# Side-chain replacements in an antibody Fv against a DUF6894 family protein

The target was a DUF6894 family protein from Sphingomonas: MSRYYFHREGAGDTSDPAGAELPDDGAVREWAKREALILGIEQIRQQGRLVLGSRVTVTDEDGAEVARVCVGDAIEVHE

The starting Fv, with heavy (HC) and light (LC) chains each numbered sequentially: VH: QVQLLESGGGLVQPGGSLRLSCAASGFTSDFFTSSWVRQAPGKGLEWVSGIDEVLDTIYYADSVKGRFTISRDNSKNTLYLQMNSLRAEDTAVYYCARSSLSPFAPERKDYWGQGTLVTVSS VL: QSVLTQPPSASGTPGQRVTISCSGSSSNIGYYGVSWYQQLPGTAPKLLIYKNDQRPSGVPDRFSGSKSGTSASLAISGLQSEDEADYYCSATGQNFAEMVFGGGTKLTVL

This is the structural model for those sequences.
């Protein structure tokens, strides 16, 4: 279990001061993707559009970036 | 204003079935998590089942796995709990509880219904 | 399901400060922090505190929360008779949809 901080960047930055304790890198990537999906949902509801380059950046307790998920990479578009 | 209203409770024999509904008014598609929480008479709160609305994944407490099924109908903005093979220990007030924001967002909206009583008695 | 441990009861007199403890583990209290719910007799639970120390709009600032390691605390200052209720700590499990509750603390205002 280590503590990770989930920041929103690229379209109105928001820091995560509390963070979450997660068991491994798989959980970190899963939670980052979920947060990026939520960020995209909020953009659609508030502005009627997506900012695909906006992202969730995850840092560890030392401030090192350990994951990054753009909104554009979190969504799947199917025909 | 978002309001949640449970229905479908009542008296049922052991082994019987009930379907609970939780209708939401004031919003459509704003929920990120949805849960059923129960409280036996004179006892504490116990989580029963929940949906992660973003990932569309469903979870159950061990005490209800295989007997209860959570579902939703987004066109009616309604959450359901199908309860089968009911037992006396399932007697409780059942609340729906829904959250409209990420745990990482600066603002959390937490909604609870008034509860519906389920009594399982021989 | 994880266990959160609360004292079964607490008491105070009007105007005093009362604290209610909640003990858990790094795997439950540590995820998204601790939430606190107030349940008045015959009513649904009401969110008082989330993310350890955040108050939703409409919750008086005499309610406060804190966390240290795997322990959390709800403090009620300026105790009032209408604060007589059951109080539950709660944590998110390893998935976002799971709620883990403490056993509840019955607060009596003397």
């Amino acid at each position: 279990m280590s503590r990770y901080y989930f920041h929103r960047e690229g379209a109105g930055d928001t820091s995560d001061p509390a963070g979450a304790e997660l068991p491994d890198d798989g959980a970190v990537r899963e939670w980052a993707k979920r947060e990026a999906l939520i960020l995209g949902i909020e953009q659609i509801r508030q502005q009627g559009r997506l900012v695909l380059g906006s992202r969730v950046t995850v840092t560890d307790e030392d401030g090192a970036e350990v994951a990054r998920v753009c909104v554009g990479d979190a969504i799947e578009v199917h025909e | 204003q978002v309001q949640l209203l449970e229905s479908g409770g009542g008296l049922v024999q052991p082994g019987g079935s009930l379907r609970l509904s939780c209708a939401a008014s004031g919003f459509t598609s704003d929920f990120f998590t949805s849960s059923w929480v129960r409280q036996a008479p004179g006892k504490g709160l116990e989580w029963v089942s929940g949906i992660d609305e973003v990932l569309d994944t469903i979870y159950y407490a061990d005490s209800v796995k295989g007997r209860f099924t959570i579902s939703r109908d987004n066109s009616k903005n309604t959450l359901y709990l199908q309860m089968n093979s009911l037992r006396a220990e399932d007697t409780a007030v059942y609340y729906c509880a829904r959250s409209s924001l990420s745990p990482f967002a600066p603002e959390r909206k937490d909604y609870w219904g008034q509860g519906t009583l389920v009594t399982v008695s021989s | 399901q994880s266990v959160l441990t609360q004292p079964p009861s607490a008491s105070g007199t009007p105007g005093q400060r009362v604290t209610i403890s909640c003990s858990g583990s790094s795997s439950n209290i540590g995820y998204y922090g601790v939430s606190w719910y107030q349940q008045l007799p015959g009513t649904a639970p009401k969110l008082l505190i989330y993310k350890n120390d955040q108050r939703p709009s409409g919750v008086p600032d005499r309610f406060s929360g804190s966390k240290s390691g795997t322990s959390a605390s709800l403090a009620i200052s300026g105790l009032q008779s209408e604060d007589e209720a059951d109080y539950y700590c709660s944590a998110t499990g390893q998935n976002f949809a799971e709620m883990v509750f403490g056993g509840g603390t019955k607060l009596t205002v003397l």

Every structure and effect on binding described here was computed, not measured.

## Round 1: HC T33V + LC I29V

With HC T33V + LC I29V, predicted binding was stronger, and the pair became the baseline. At HC 33, in CDR-H1, valine exchanged a hydroxyl for a methyl but, like threonine, only grazed target R34. LC 29, in CDR-L1, made no lasting target contact either way. The contacts did not explain the gain.

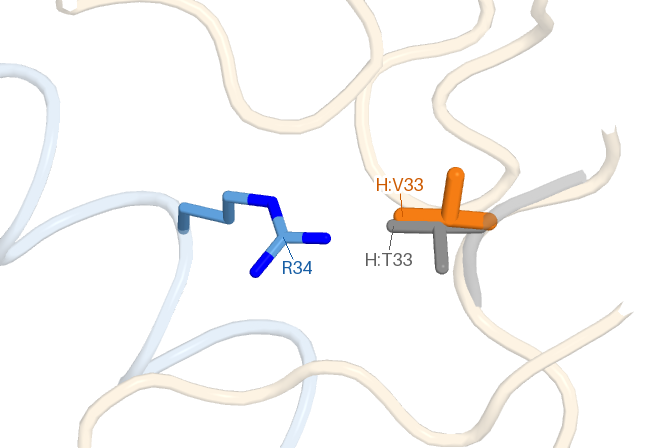
HC T33V beside target R34, with the old side chain gray, the new one orange and the target blue. Throughout, dashed lines are the polar contacts of just the one model drawn; the discussion ignores those that don't recur across predictions.

## Round 2: HC F32S

HC F32S ranked worse than the baseline. The CDR-H1 phenylalanine had rested against target I38, whereas serine only brushed target R34. Elsewhere, HC L55 lost its contact with target R34 and LC Y31 gained one with target W31. A small polar group probably could not cover the hydrophobic isoleucine as the ring had.

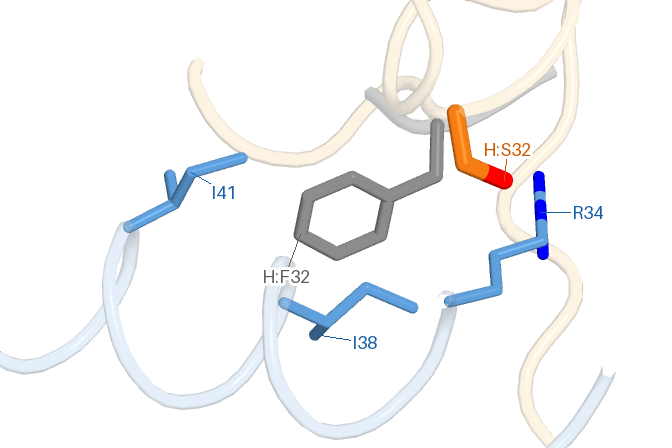
HC F32S with target R34, I38 and I41.

## Round 3: HC S102N + LC Y31F

Together, HC S102N + LC Y31F were expected to hurt binding. In CDR-H3, asparagine gave up serine's hydrogen bond to target E35 and lay against target I38. The CDR-L1 ring, stripped of its hydroxyl, moved from target L22 and P23 to F6, A20 and W31, while HC P103 lost contact with that tryptophan. Either the missing bond or the rearranged packing could have been responsible.

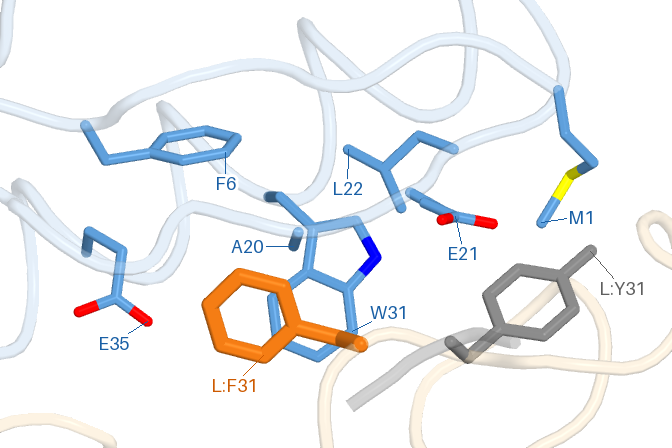
LC Y31F among target residues including F6, A20, L22 and W31.

## Round 4: LC Q94N

LC Q94N left predicted binding about the same, and the baseline was kept. Neither amide held a steady target contact from this CDR-L3 position, which may explain why shortening it mattered little. New contacts from HC L55 to target E30 and K33 brought no evident benefit.

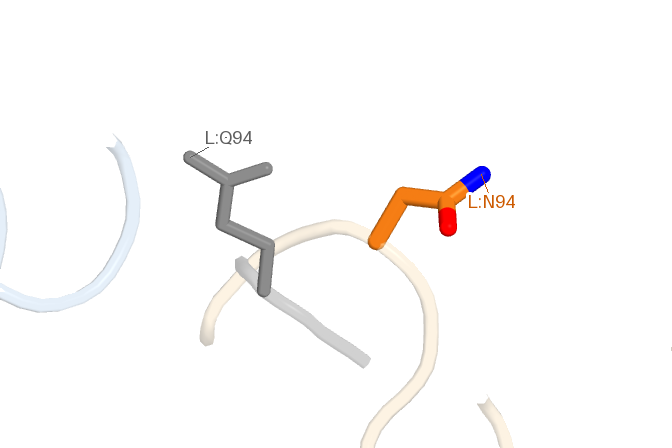
LC Q94N, with the old binder laid onto the new pose.

## Round 5: HC D30S + HC D52Y

Predicted binding was far weaker with HC D30S + HC D52Y. HC D30, in CDR-H1, had only skimmed target R45, but HC D52, in CDR-H2, had formed a salt bridge with target R34. The variant could not be placed reliably on the target. Loss of the charge pair was the likelier cause, although the replacements were not separated.

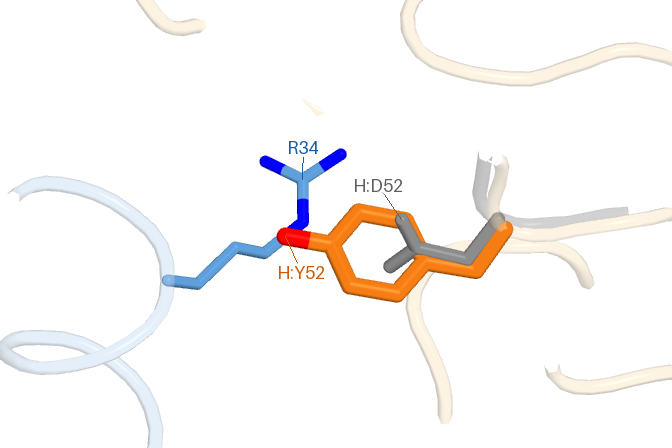
HC D52Y near target R34, with the variant laid onto the earlier design's pose.

## Round 6: HC F32K + HC V54L

HC F32K + HC V54L ranked far worse. HC F32 had covered target I38, and HC V54, in CDR-H2, had fitted against target R34, L37 and I38. No dependable binding geometry emerged for the variant. A positive charge beside this hydrophobic patch and its arginine may have been costly, as may leucine's different branching.

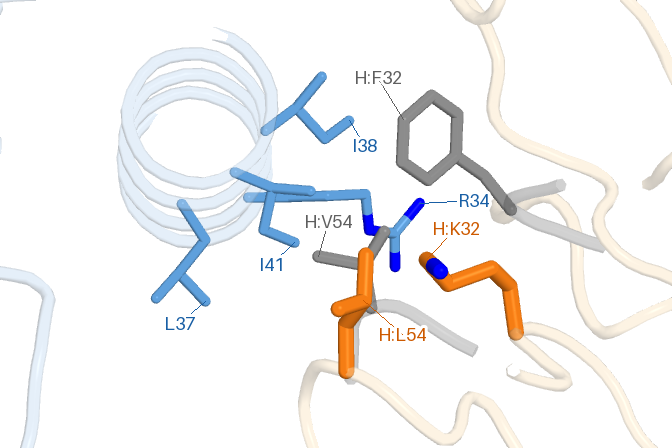
HC F32K + HC V54L with target R34, L37, I38 and I41.

## Round 7: HC L101Y

The replacement HC L101Y was expected to hurt binding greatly. This CDR-H3 leucine had made a backbone hydrogen bond to target R34, and the variant's position on the target was uncertain. Tyrosine offers the same backbone groups, so that bond alone did not explain the loss. The larger ring may have disturbed the loop.

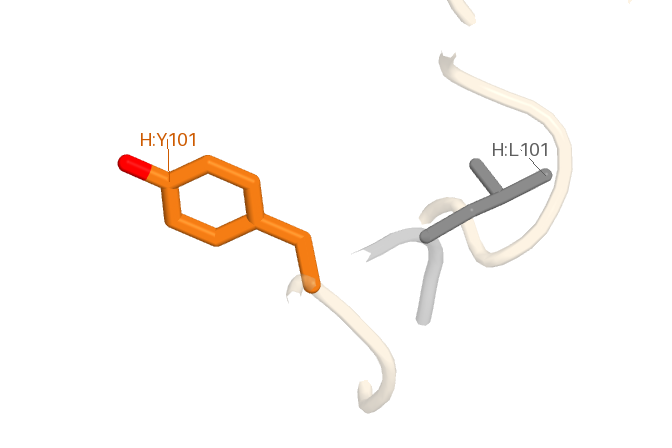
The replacement HC L101Y in close-up.

## Round 8: LC T92V

LC T92V ranked about level with the baseline and was not adopted. Neither residue engaged the target steadily from this CDR-L3 site, and their similar shapes probably made the exchange easy to absorb.

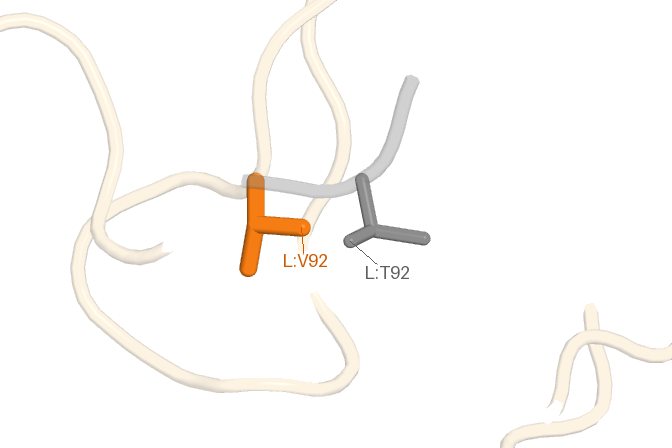
The replacement LC T92V in close-up.

## Round 9: HC F104Y

Predicted binding was weaker after HC F104Y. The CDR-H3 phenylalanine had nestled against target F6, on a strand, and E35, on a helix. The variant gave no trustworthy pose, but one plausible reason for the loss was that the added hydroxyl found neither room nor a hydrogen-bond partner.

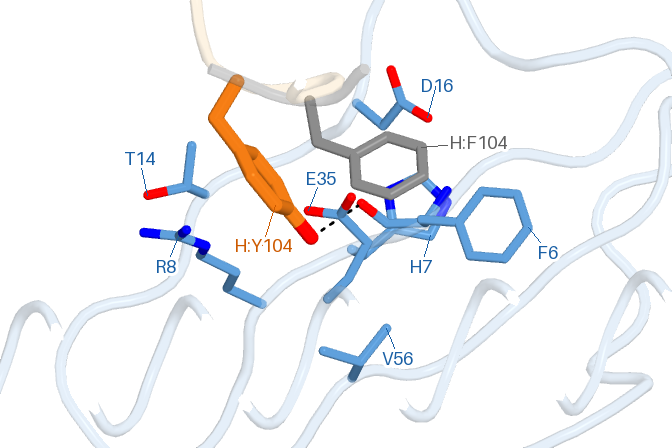
HC F104Y among target residues including F6, R8, D16 and E35.

## Round 10: HC D52L

HC D52L ranked far below the baseline. Leucine resembles aspartate in branching but lacks the charge needed for the salt bridge to target R34, and the complex could no longer be modelled with confidence. This single replacement suggested that the carboxylate itself mattered.

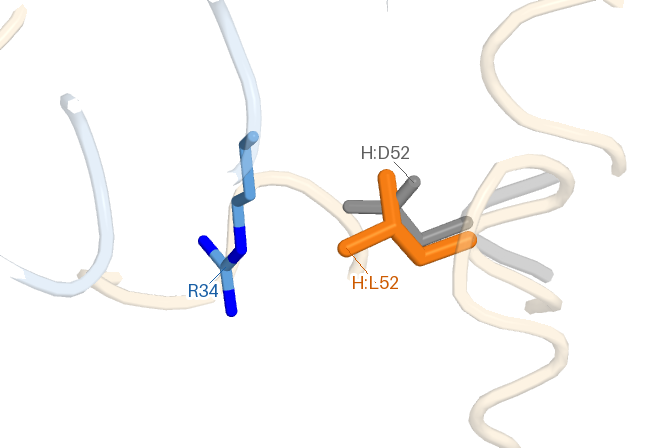
HC D52L beside target R34.

## Round 11: HC S29T + HC L101P

HC S29T + HC L101P made little difference to predicted binding and was not carried forward. HC 29, in CDR-H1, lost its hydrogen bond to target R45, and HC 101 traded its backbone bond to target R34 for a glancing contact with I38.

The pose also shifted. HC S102, P103 and F104 lost their respective contacts with target E35, W31 and F6, while HC F104 settled against target W31, R34 and I38. That new packing may have offset the losses.

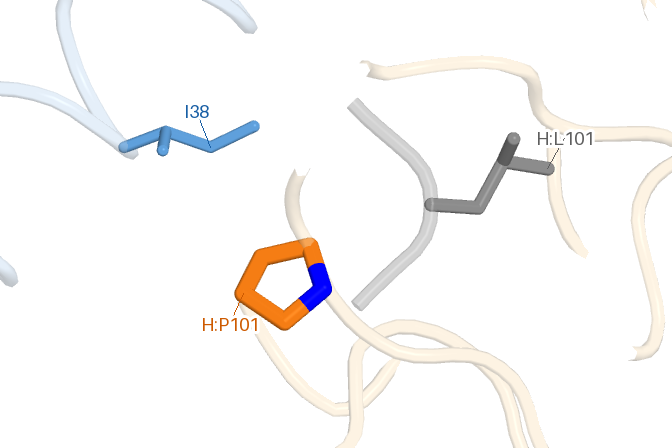
HC L101P beside target I38.

## Round 12: HC F104K

With HC F104K, predicted binding was far weaker. The ring that had met target F6 and E35 was gone, and no reliable pose was found. Although lysine might in principle pair with the glutamate, this result and that of HC F104Y suggested a preference for a nonpolar ring.

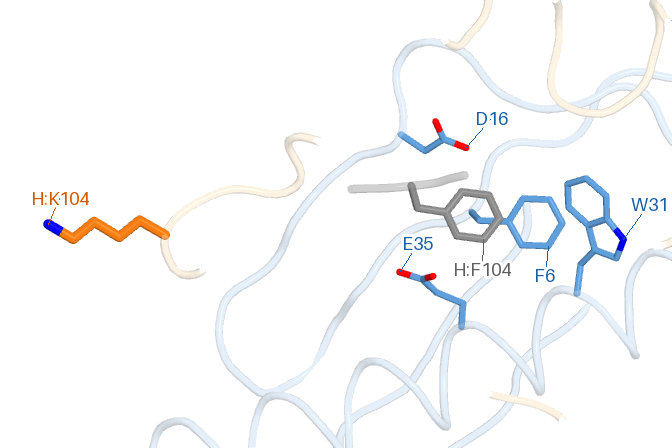
HC F104K with target F6, D16, W31 and E35, the variant laid onto the earlier design's pose.

## Round 13: LC G30S

LC G30S was expected neither to help nor to hurt, and glycine was retained. In CDR-L1, glycine had lightly touched target M1 and E21, while serine grazed only E21. HC L55 gained contact with target E30, and LC Y31 with target W31. This marginal site apparently had room for a small side chain.

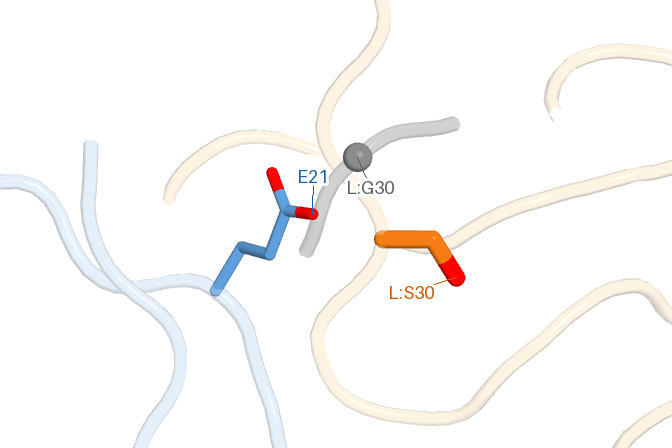
LC G30S beside target E21.

## Round 14: HC P103L

With HC P103L, predicted binding was far stronger, and the replacement joined the baseline. The CDR-H3 proline had leaned on target W31 alone. Leucine reached target F6, W31 and E35 and made a backbone hydrogen bond to E35, while HC S102 lost its own bond to that glutamate.

Two effects probably combined. The longer nonpolar side chain could fill space between the target's aromatic rings, and removing proline freed a backbone NH to donate a hydrogen bond.

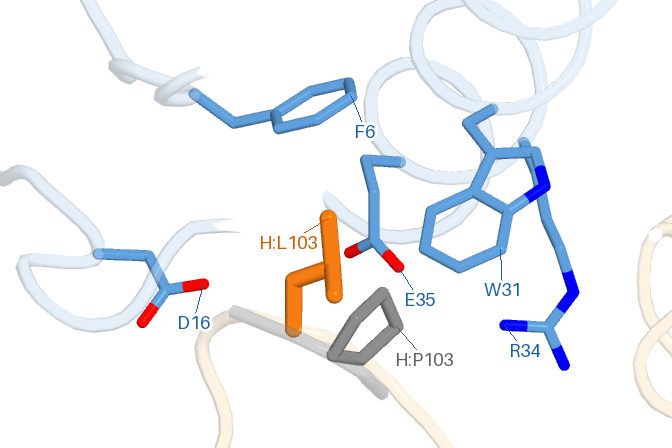
HC P103L with target F6, D16, W31, R34 and E35.

## Round 15: HC F31Y

HC F31Y ranked about the same as the new baseline and was set aside. Neither ring made a persistent target contact from this CDR-H1 position, so the hydroxyl presumably had little to gain or disrupt.

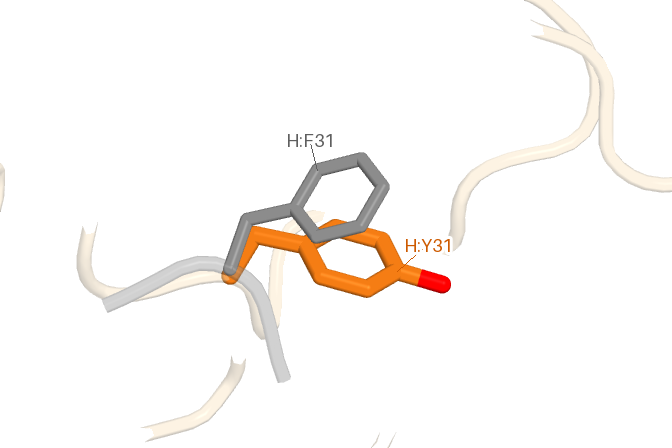
The replacement HC F31Y in close-up.

## Round 16: HC D52Y + LC G30S

The combination HC D52Y + LC G30S ranked far worse. HC D52 had both lain against target R34 and formed a salt bridge with it, whereas LC G30 had only brushed target M1 and E21. The variant's placement was unresolved. Because LC G30S had been neutral on the previous baseline, losing the aspartate was the probable cause.

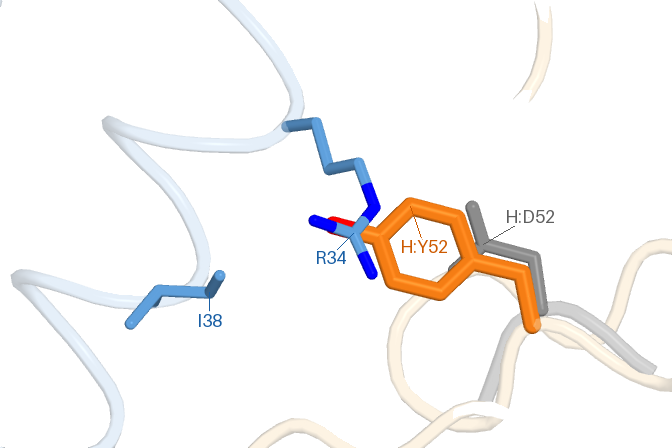
HC D52Y near target R34 and I38, with the variant laid onto the earlier design's pose.

## Round 17: HC V54I

HC V54I was expected to help binding and was added to the baseline. Isoleucine kept valine's contacts with target R34, L37 and I38, and neighbouring HC L55 gained one with target E30. An extra carbon probably filled the same patch more fully while preserving the beta branching, which the leucine of round 6 had lacked.

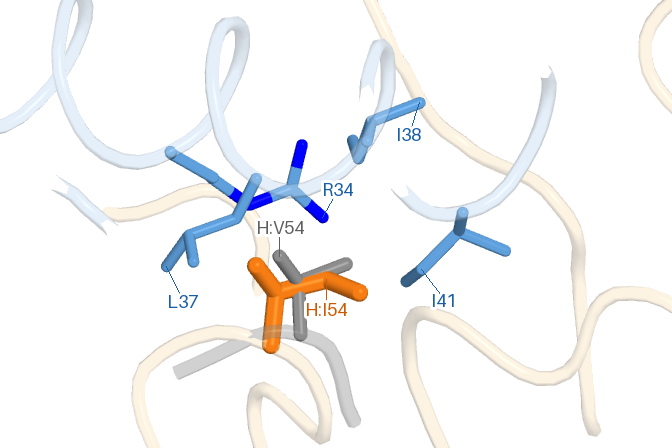
HC V54I with target R34, L37, I38 and I41.

## Round 18: HC L101W + HC S102T

Predicted binding was much weaker with HC L101W + HC S102T. Tryptophan kept the backbone bond to target R34, and threonine exchanged serine's contact with target I38 for a hydrogen bond to E35. LC Y31 and Y32 gained contacts with target P23 and W31, respectively, while HC F104 lost target D16. These changes did not readily explain so large a drop. As with HC L101Y, aromatic bulk may have strained the loop, though threonine could have contributed.

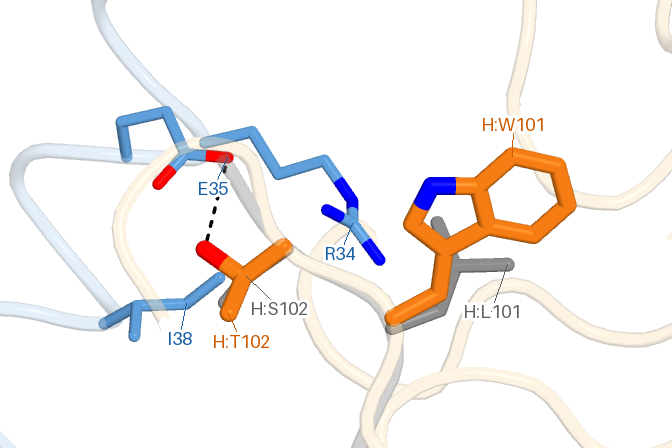
HC L101W + HC S102T with target R34, E35 and I38.

## HC T33V + HC V54I + HC P103L + LC I29V

The best design was the baseline set in round 17, carrying HC T33V + HC V54I + HC P103L + LC I29V. It ranked far better than the starting Fv, and its interface was predicted with confidence.

Its sequence: VH: QVQLLESGGGLVQPGGSLRLSCAASGFTSDFFVSSWVRQAPGKGLEWVSGIDEILDTIYYADSVKGRFTISRDNSKNTLYLQMNSLRAEDTAVYYCARSSLSLFAPERKDYWGQGTLVTVSS VL: QSVLTQPPSASGTPGQRVTISCSGSSSNVGYYGVSWYQQLPGTAPKLLIYKNDQRPSGVPDRFSGSKSGTSASLAISGLQSEDEADYYCSATGQNFAEMVFGGGTKLTVL

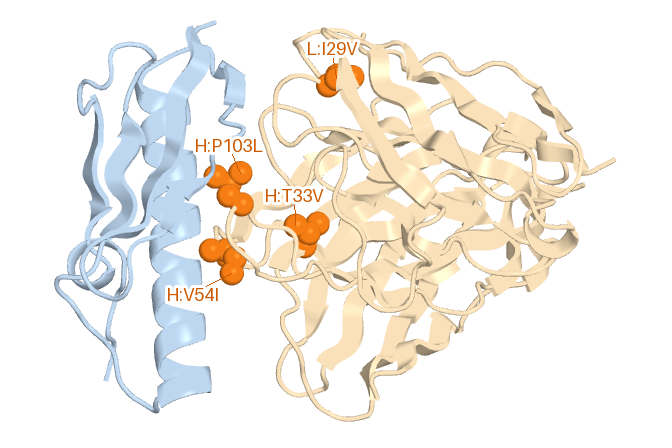
The whole final complex, with the target pale blue, the binder pale orange and side chains that differ from the start as orange spheres.

## What the predictions favored

The predictions favored a binder that paired target R34 with an acid and covered the surrounding helix with nonpolar side chains. Aspartate at HC 52 supplied the charge, and every variant without it ranked far worse. Nearby, target I38 was best served by phenylalanine at HC 32 and isoleucine at HC 54, the latter also reaching target L37.

Between the helix and the strands, around target F6, W31 and E35, the preferred residues were leucine at HC 103, with its available backbone NH, and phenylalanine at HC 104. In the final model, LC Y31 and F96 also flanked target W31, while HC D30 and LC K51 formed salt bridges with target R45 and D16, respectively. None of those four binder positions was tested alone.

Conservative replacements at HC 31 and LC 30, 92 and 94 changed little. The valines at HC 33 and LC 29 were favored as a pair, for reasons the contacts did not reveal. The predictions argued against removing the acid at HC 52, putting small polar or charged residues at HC 32, introducing a hydroxyl or a positive charge at HC 104, and placing large aromatic rings at HC 101.